The surface this nanobody covers is a short stretch of helix and a neighbouring loop on a TonB C-terminal domain-containing protein from unclassified Candidatus Hydrogenedentes. The helix presents leucines among charged side chains, and the loop presents an aspartate.

The target sequence is: MARTPVRAERSEAKIVERLPTELDVWGSLVQRKVERLWVVPGGIALDAEETTAEVSFVVDRDGNLVGDPIIIKHASDLRLGESGLRAILLAAPFPPLPESFARSQQRVVYGFSLHR

The starting nanobody is: QVQLQESGGGLVQPGGSLRLSCAASGFTISLRVMGWFRQAPGKEREFVAASISLLGKTNYADSVKGRFTISTDNAKNTVYLQMNSLNSGDTAVYYCAAGSLRLLGNFRPENIDYWGQGTQVTVSS

In silico complex, binder last:
């Protein structure tokens, strides 16, 4: 019996690991940049109400990536995490960290989700 | 344990063609910059071609543009170098290389994480 893939009705890309409060504005700028660059994969089958991939990356004070972004949580369709990784690579360099922020680097965990 | 295994080298006459293969294990090539370098006797290892398949980008050394084509088969985790119109200047050991994704156009020998053992290409009449 042939089955038509269930298509996502909603997509969401957002920072999912809490950032220090000093980075609230910075985090919003990062999210706007990544959202504009994320190309949502078509044809991903949804076996549940939601499917999510997560990408971890580190940003230095100048907004450059430190090392490679890493997919730390895969959806069953590997294309979801890869699309998120692509968006992060294209979005770099990010806005610089605020001058008042004490650390020289910041880890970000970014979620890429599809919903029914 | 990461391995890069080249094959397809050999002896070819000027104007001939060869296709090199690089089978990767221990990592996924779509999540890396993959490429080829070559080293002639008495010379430094030089860049030939690179592919960032995740971004759909390729780069070539000027000396090989139009003659060589890098490609990938992600299902086989394998990178290829199609070499056409070969000449004596192409004689070298060819090395497969894998580097960090953040190297977006800075694919240099000092920045390579993994190297293959090399395969000899000899162009002679």
């Amino acid at each position: 019996m042939a089955r038509t893939p269930v298509r996502a009705e909603r997509s969401e890309a957002k920072i999912v690991e809490r950032l220090p409060t000093e980075l609230d504005v910075w985090g919003s700028l990062v999210q706007r940049k990544v959202e504009r660059l994320w190309v949502v994969p078509g044809g991903i089958a949804l076996d549940a109400e939601e499917t999510t991939a997560e990408v971890s990356f580190v940003v230095d004070r100048d907004g450059n990536l430190v090392g490679d972004p890493i997919i730390i949580k895969h959806a069953s369709d590997l294309r979801l995490g890869e699309s998120g990784l692509r968006a992060i690579l294209l979005a770099a360099p990010f806005p610089p960290l605020p001058e008042s922020f004490a650390r020289s680097q910041q880890r970000v965990v970014y979620g890429f989700s599809l919903h029914r | 344990q990461v391995q890069l295994q080249e094959s397809g080298g050999g002896l070819v006459q000027p104007g001939g063609s060869l296709r090199l293969s690089c089978a990767a294990s221990g990592f996924t090539i779509s999540l890396r910059v993959m490429g080829w370098f070559r080293q002639a006797p008495g010379k430094e290892r030089e860049f030939v071609a690179a592919s960032i398949s995740l971004l759909g980008k390729t780069n070539y050394a000027d000396s090989v543009k139009g003659r060589f084509t890098i490609s990938t088969d992600n299902a086989k985790n394998t990178v290829y170098l199609q070499m056409n119109s070969l000449n004596s200047g192409d004689t070298a050991v060819y090395y497969c290389a894998a580097g960090s994704l953040r190297l977006l156009g800075n694919f240099r020998p000092e920045n390579i994480d993994y190297w293959g053992q090399g395969t000899q290409v000899t162009v002679s009449s």

Residues are numbered sequentially along each chain, with no antibody scheme. In the binder's CDR2, Leu54 and Leu55 lie against the target helix, which carries Glu82, Leu85, Arg86, Leu89 and Leu90. In its CDR3, Ser100, Leu101 and Arg102 meet the target loop around Asp68.

Every structure and every verdict on binding here comes from computation, not measurement. Each round mutates the current lead, the best binder so far, beginning with the starting nanobody.

## Round 1: positions 54 and 104

With alanine in place of Leu54 and glutamate in place of Leu104, does the nanobody bind more or less avidly? Far less avidly, the prediction says, so neither mutation stays.

Leu54 rests against the target's Glu82, Leu85 and Arg86, while Leu104, in CDR3, just brushes target Leu89. The variant cannot be placed reliably, so we must reason from the old contacts. Alanine probably leaves a gap against the helix, and glutamate brings a charge near a nonpolar side chain. Either could be responsible.

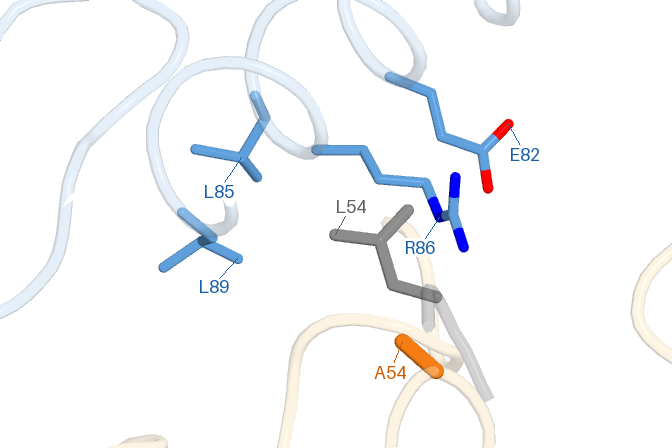
Alanine in place of Leu54, with the old side chain gray, the new one orange, and target Glu82, Leu85, Arg86 and Leu89 blue. Throughout, dashed lines are the polar contacts of just the one model drawn; the text goes by what most predictions agree on, which may be fewer bonds.

## Round 2: positions 100 and 101

Should we worry about arginine in place of Ser100 and tryptophan in place of Leu101? Yes, binding is predicted to worsen, and the current lead stands.

Ser100 hydrogen-bonds to target Asp68. Leu101 makes a backbone hydrogen bond to the same residue and leans on target Leu85 and Leu89. Arginine might seem a natural partner for aspartate, but no dependable complex emerges. Both replacements are larger, and they may crowd this junction of loop and helix.

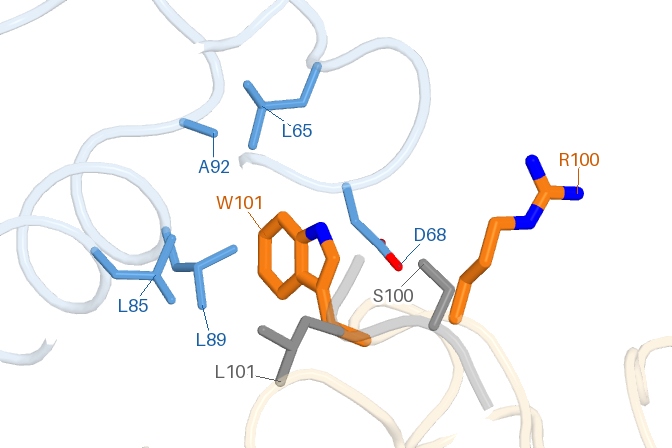
Tryptophan in place of Leu101 and arginine in place of Ser100, near target Leu65, Asp68, Leu85 and Leu89.

## Round 3: positions 55 and 102

Is the variant with histidine in place of both Leu55 and Arg102 predicted to bind more strongly? No, it is expected to bind much more weakly, and it is dropped.

Leu55 covers target Arg86 and Leu90. Arg102 lies against target Gly67 and has a backbone hydrogen bond with Asp68. Where the histidines would sit is uncertain, but a polar ring plausibly replaces neither leucine's greasy surface nor arginine's reach.

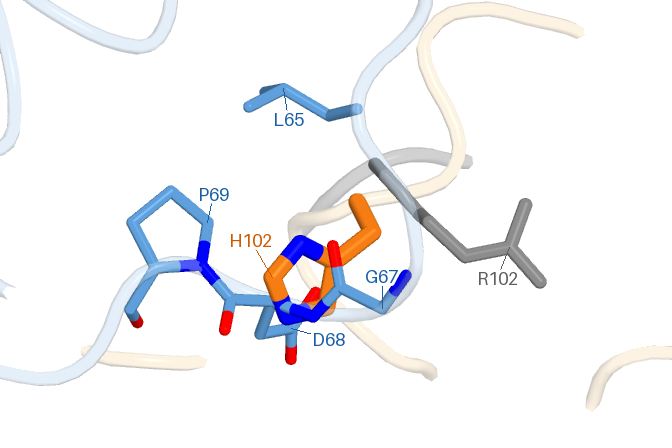
Histidine in place of Arg102, overlaid on the earlier pose beside target Leu65, Gly67, Asp68 and Pro69.

## Round 4: positions 100, 101 and 102

After tyrosine in place of Ser100, phenylalanine in place of Leu101 and isoleucine in place of Arg102, is binding tighter or looser? Looser, as modelled, so we keep the current lead.

All three original residues hydrogen-bond with target Asp68, whereas the variant has no trustworthy arrangement on the target. Added nonpolar bulk may suit this acidic loop poorly, though we cannot single out one mutation.

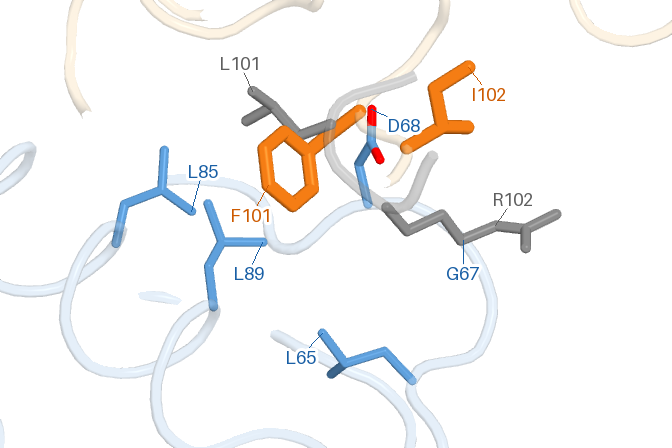
Isoleucine in place of Arg102 and phenylalanine in place of Leu101, overlaid on the earlier pose near target Leu65, Asp68, Leu85 and Leu89.

## Round 5: positions 31, 54 and 101

Is there cause for concern in aspartate in place of Leu31, tyrosine in place of Leu54 and isoleucine in place of Leu101? Yes, predicted binding falls sharply, and the variant is discarded.

All three leucines meet target Leu85, although Leu31, in CDR1, only grazes it. The new contacts cannot be read with confidence. A charge, a large ring and a shifted branch arrive together around one nonpolar spot, and any of them might disturb it.

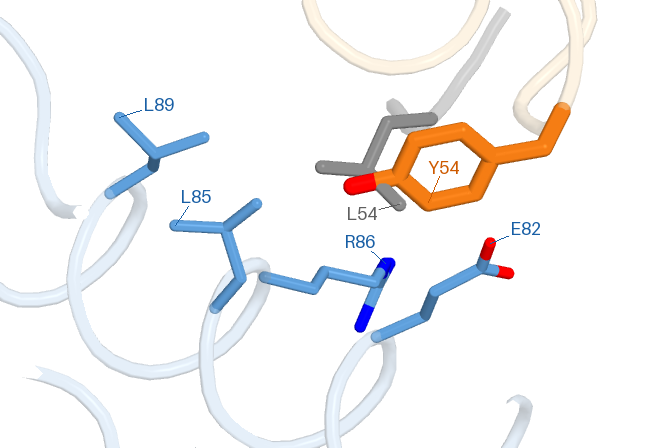
Tyrosine in place of Leu54, overlaid on the earlier pose against target Glu82, Leu85, Arg86 and Leu89.

## Round 6: positions 31, 54 and 55

Do we expect stronger binding with glutamine in place of Leu31, asparagine in place of Leu54 and phenylalanine in place of Leu55? No, computed binding is far weaker, and nothing carries forward.

These leucines together span the target helix from Glu82 to Leu90, and without them the nanobody finds no convincing position. The two amides probably supply too little nonpolar surface, and phenylalanine may have an unsuitable shape.

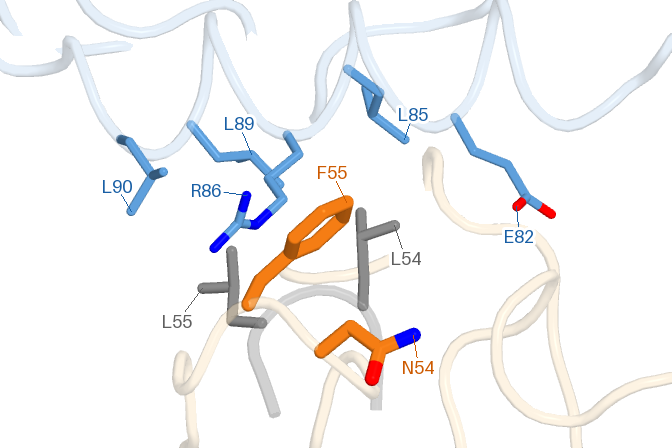
Phenylalanine in place of Leu55 and asparagine in place of Leu54, with target Glu82, Leu85, Arg86, Leu89 and Leu90.

## Round 7: position 109

With serine in place of Pro109, does the nanobody bind more or less avidly? Apparently neither; predicted binding is about the same, so proline stays.

Neither residue keeps a contact with the target from this part of CDR3. Elsewhere, binder Leu54 gains a backbone hydrogen bond to target Arg86, and binder Arg102 settles against target Asp68. Extra contacts in a model, then, need not mean a better design.

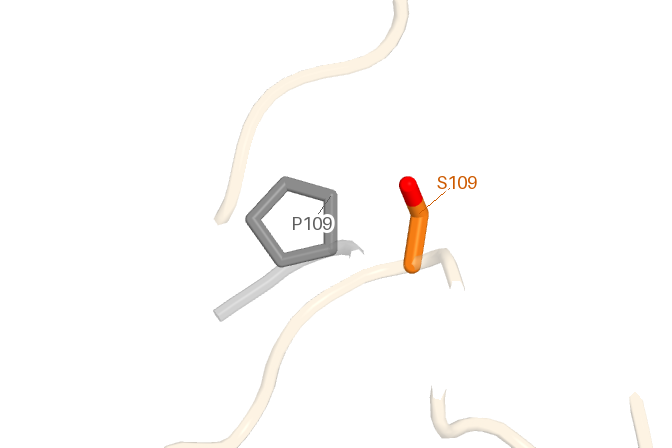
Serine in place of Pro109, with no target residue near enough to show.

## Round 8: positions 30 and 105

Should threonine in place of Ser30 and alanine in place of Gly105 worry us? No, they are predicted to enhance binding, and this variant becomes the current lead.

In CDR1, Ser30 only skims target Glu82, but Thr30 hydrogen-bonds to it. Threonine keeps the hydroxyl and adds a methyl group that may help aim it at the carboxylate. Position 105 has no lasting target contact before or after, though alanine could stiffen CDR3. The new bond is an appealing explanation, but neither mutation is tested alone.

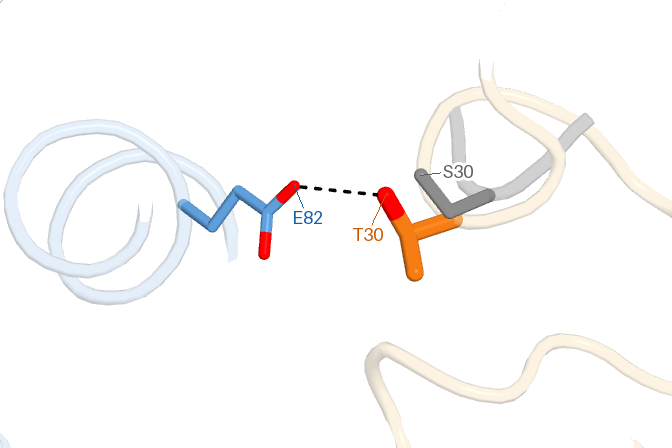
Threonine in place of Ser30, beside target Glu82.

## Round 9: positions 30 and 54

Is a variant with asparagine in place of Thr30 and histidine in place of Leu54 predicted to hold on more strongly? No, its modelled hold is far weaker, and the current lead remains.

Thr30 supplies the hydrogen bond to target Glu82, and Leu54 fits against that same residue, plus target Leu85 and Arg86. No credible complex shows what replaces these contacts. Asparagine can donate a hydrogen bond, but with different geometry, and histidine may be too polar for the leucine's place.

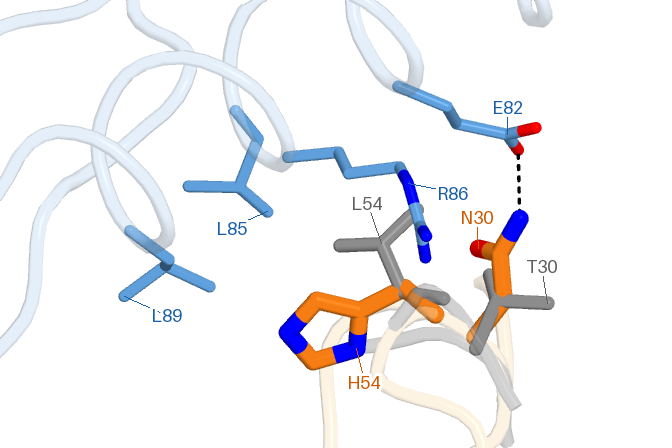
Histidine in place of Leu54 and asparagine in place of Thr30, with target Glu82, Leu85, Arg86 and Leu89.

## Round 10: positions 55, 100 and 102

After methionine in place of Leu55, tyrosine in place of Ser100 and serine in place of Arg102, does affinity rise or fall? It is predicted to fall steeply, so all three are left behind.

At stake are the packing against target Arg86 and Leu90 and the hydrogen bonds to target Asp68. The variant's placement is unresolved. Methionine is a mild change on paper, but CDR3 gains bulk at one position and loses reach at another, which may spoil its fit.

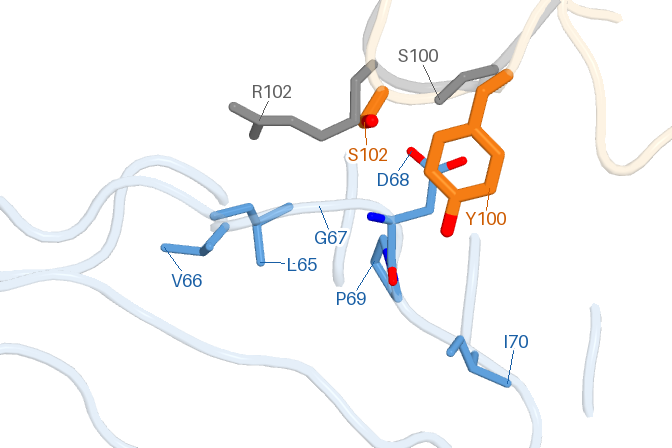
Serine in place of Arg102 and tyrosine in place of Ser100, overlaid on the earlier pose along target Leu65 through Ile70.

## Round 11: positions 31, 100 and 102

Need we be uneasy about tyrosine in place of Leu31, glutamate in place of Ser100 and tyrosine in place of Arg102? Yes, binding is expected to suffer badly, and the current lead is unchanged.

In the current lead, Leu31 lightly touches target Ile71, Glu82 and Leu85, while Ser100 and Arg102 engage target Asp68. The variant yields no reliable contacts. It adds a negative charge and removes a positive one near that aspartate, so repulsion is a reasonable guess, as is crowding by the rings.

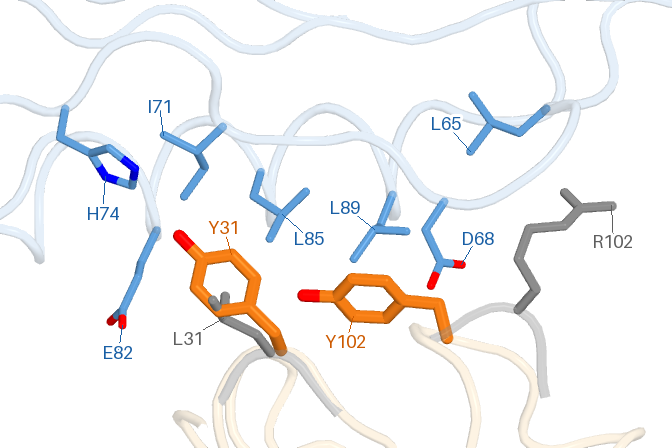
Tyrosine in place of both Arg102 and Leu31, overlaid on the earlier pose near target Asp68, Ile71, Glu82, Leu85 and Leu89.

## Round 12: position 100

Is aspartate in place of Ser100 predicted to strengthen binding? No, computed binding is much weaker, so serine stays.

This mutation alone is enough to leave the complex poorly defined. Serine's hydroxyl can donate a hydrogen bond to target Asp68, whereas a charged aspartate cannot and would probably repel it. Arginine, tyrosine and glutamate here also appear only in losing variants, which is consistent with a need for a small donor.

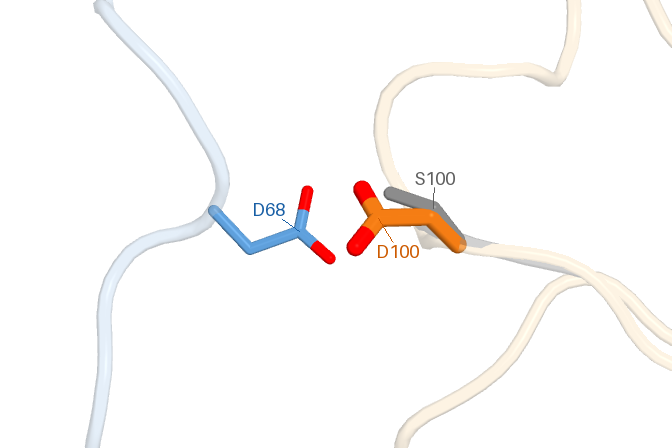
Aspartate in place of Ser100, overlaid on the earlier pose beside target Asp68.

## Round 13: positions 28, 52 and 101

With serine in place of Thr28, alanine in place of Ile52 and isoleucine in place of Leu101, does the nanobody bind more or less avidly? More avidly, by prediction, and all three join the current lead.

Position 28, in CDR1, still only grazes target Glu82, and position 52, in CDR2, has no persistent contact either way. Ile101 keeps the packing against target Leu89 but loses the backbone hydrogen bond to Asp68, and binder Leu55 slips off target Arg86. The contacts do not explain this gain. Notice that Ile101 also appears in round 5: a losing combination does not condemn each of its members.

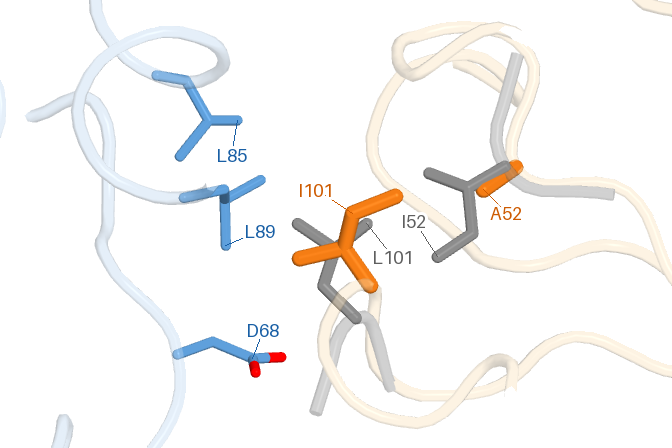
Isoleucine in place of Leu101 and alanine in place of Ile52, with target Asp68, Leu85 and Leu89.

## Round 14: position 103

Should we worry about glycine in place of Leu103? No, binding is predicted to improve, and the current lead takes the glycine.

Position 103 holds no stable contact with the target before or after, but its neighbours shift. Ile101 now presses against target Asp68. Arg102 gives up its packing against target Gly67, hydrogen-bonds to the backbone of target Leu65 and reaches target Leu89. Glycine's flexibility probably lets CDR3 settle into a closer fit.

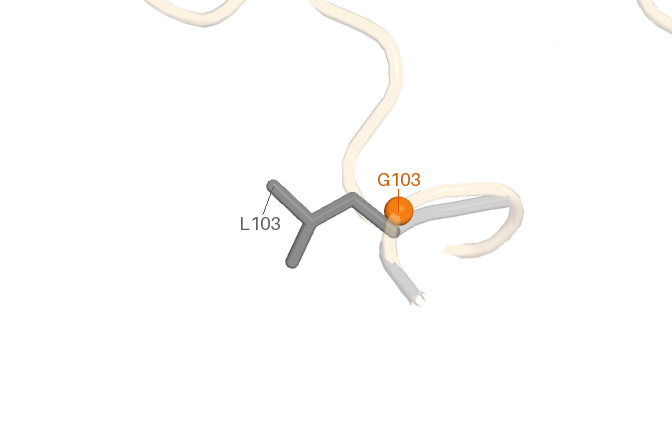
Glycine in place of Leu103, with no target residue near enough to show.

## Round 15: position 102

Is the variant with histidine in place of Arg102 predicted to bind more strongly? No, it is expected to bind far more weakly, and arginine stays.

By now Arg102 hydrogen-bonds to the target backbone at Leu65 and Gly67 and lies against target Leu65, Asp68 and Leu89. With histidine, no clear binding arrangement remains. The shorter, mostly neutral ring probably cannot match arginine's reach and hydrogen bonding. Unlike round 3, this round isolates the mutation.

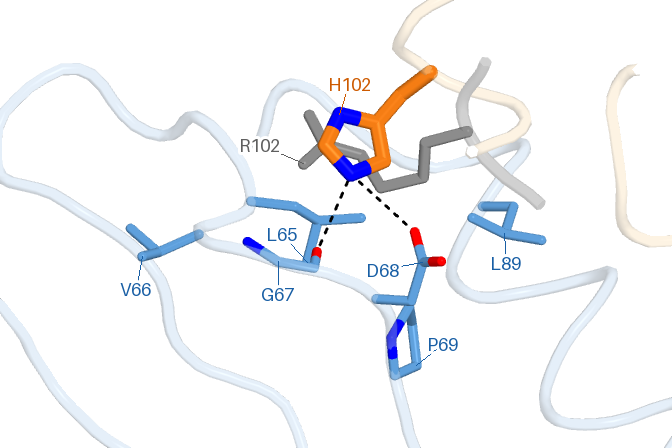
Histidine in place of Arg102, with target Leu65 through Pro69 and Leu89.

## What the target asks of a binder

The best design comes from round 14. It carries Ser28, Thr30, Ala52, Ile101, Gly103 and Ala105 and is predicted to bind far better than the start, although its modelled interface is only moderately certain.

Its sequence is: QVQLQESGGGLVQPGGSLRLSCAASGFSITLRVMGWFRQAPGKEREFVAASASLLGKTNYADSVKGRFTISTDNAKNTVYLQMNSLNSGDTAVYYCAAGSIRGLANFRPENIDYWGQGTQVTVSS

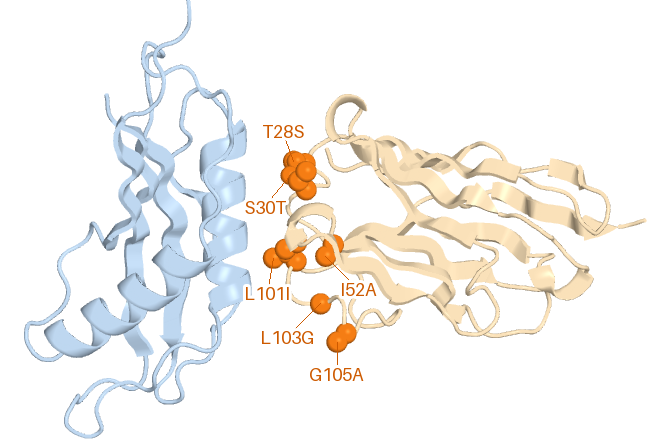
The whole final complex, with the target pale blue, the binder pale orange and side chains that differ from the start as orange spheres.

Along the helix, the predictions favor leucines at binder positions 54 and 55, the first against target Glu82, Leu85 and Arg86, the second against target Arg86, Leu89 and Leu90. Threonine at binder position 30 adds a hydrogen bond to target Glu82.

At the loop, they favor a small hydroxyl at binder position 100 for target Asp68, a branched aliphatic side chain at 101 for target Leu89, and arginine at 102 for the target backbone, with glycine next door at 103.

They argue most directly against aspartate at binder position 100 and histidine at 102. Less certainly, because these mutations come in combinations, they discourage bulky rings at 100 through 102 and replacing the leucines at 31, 54 and 55.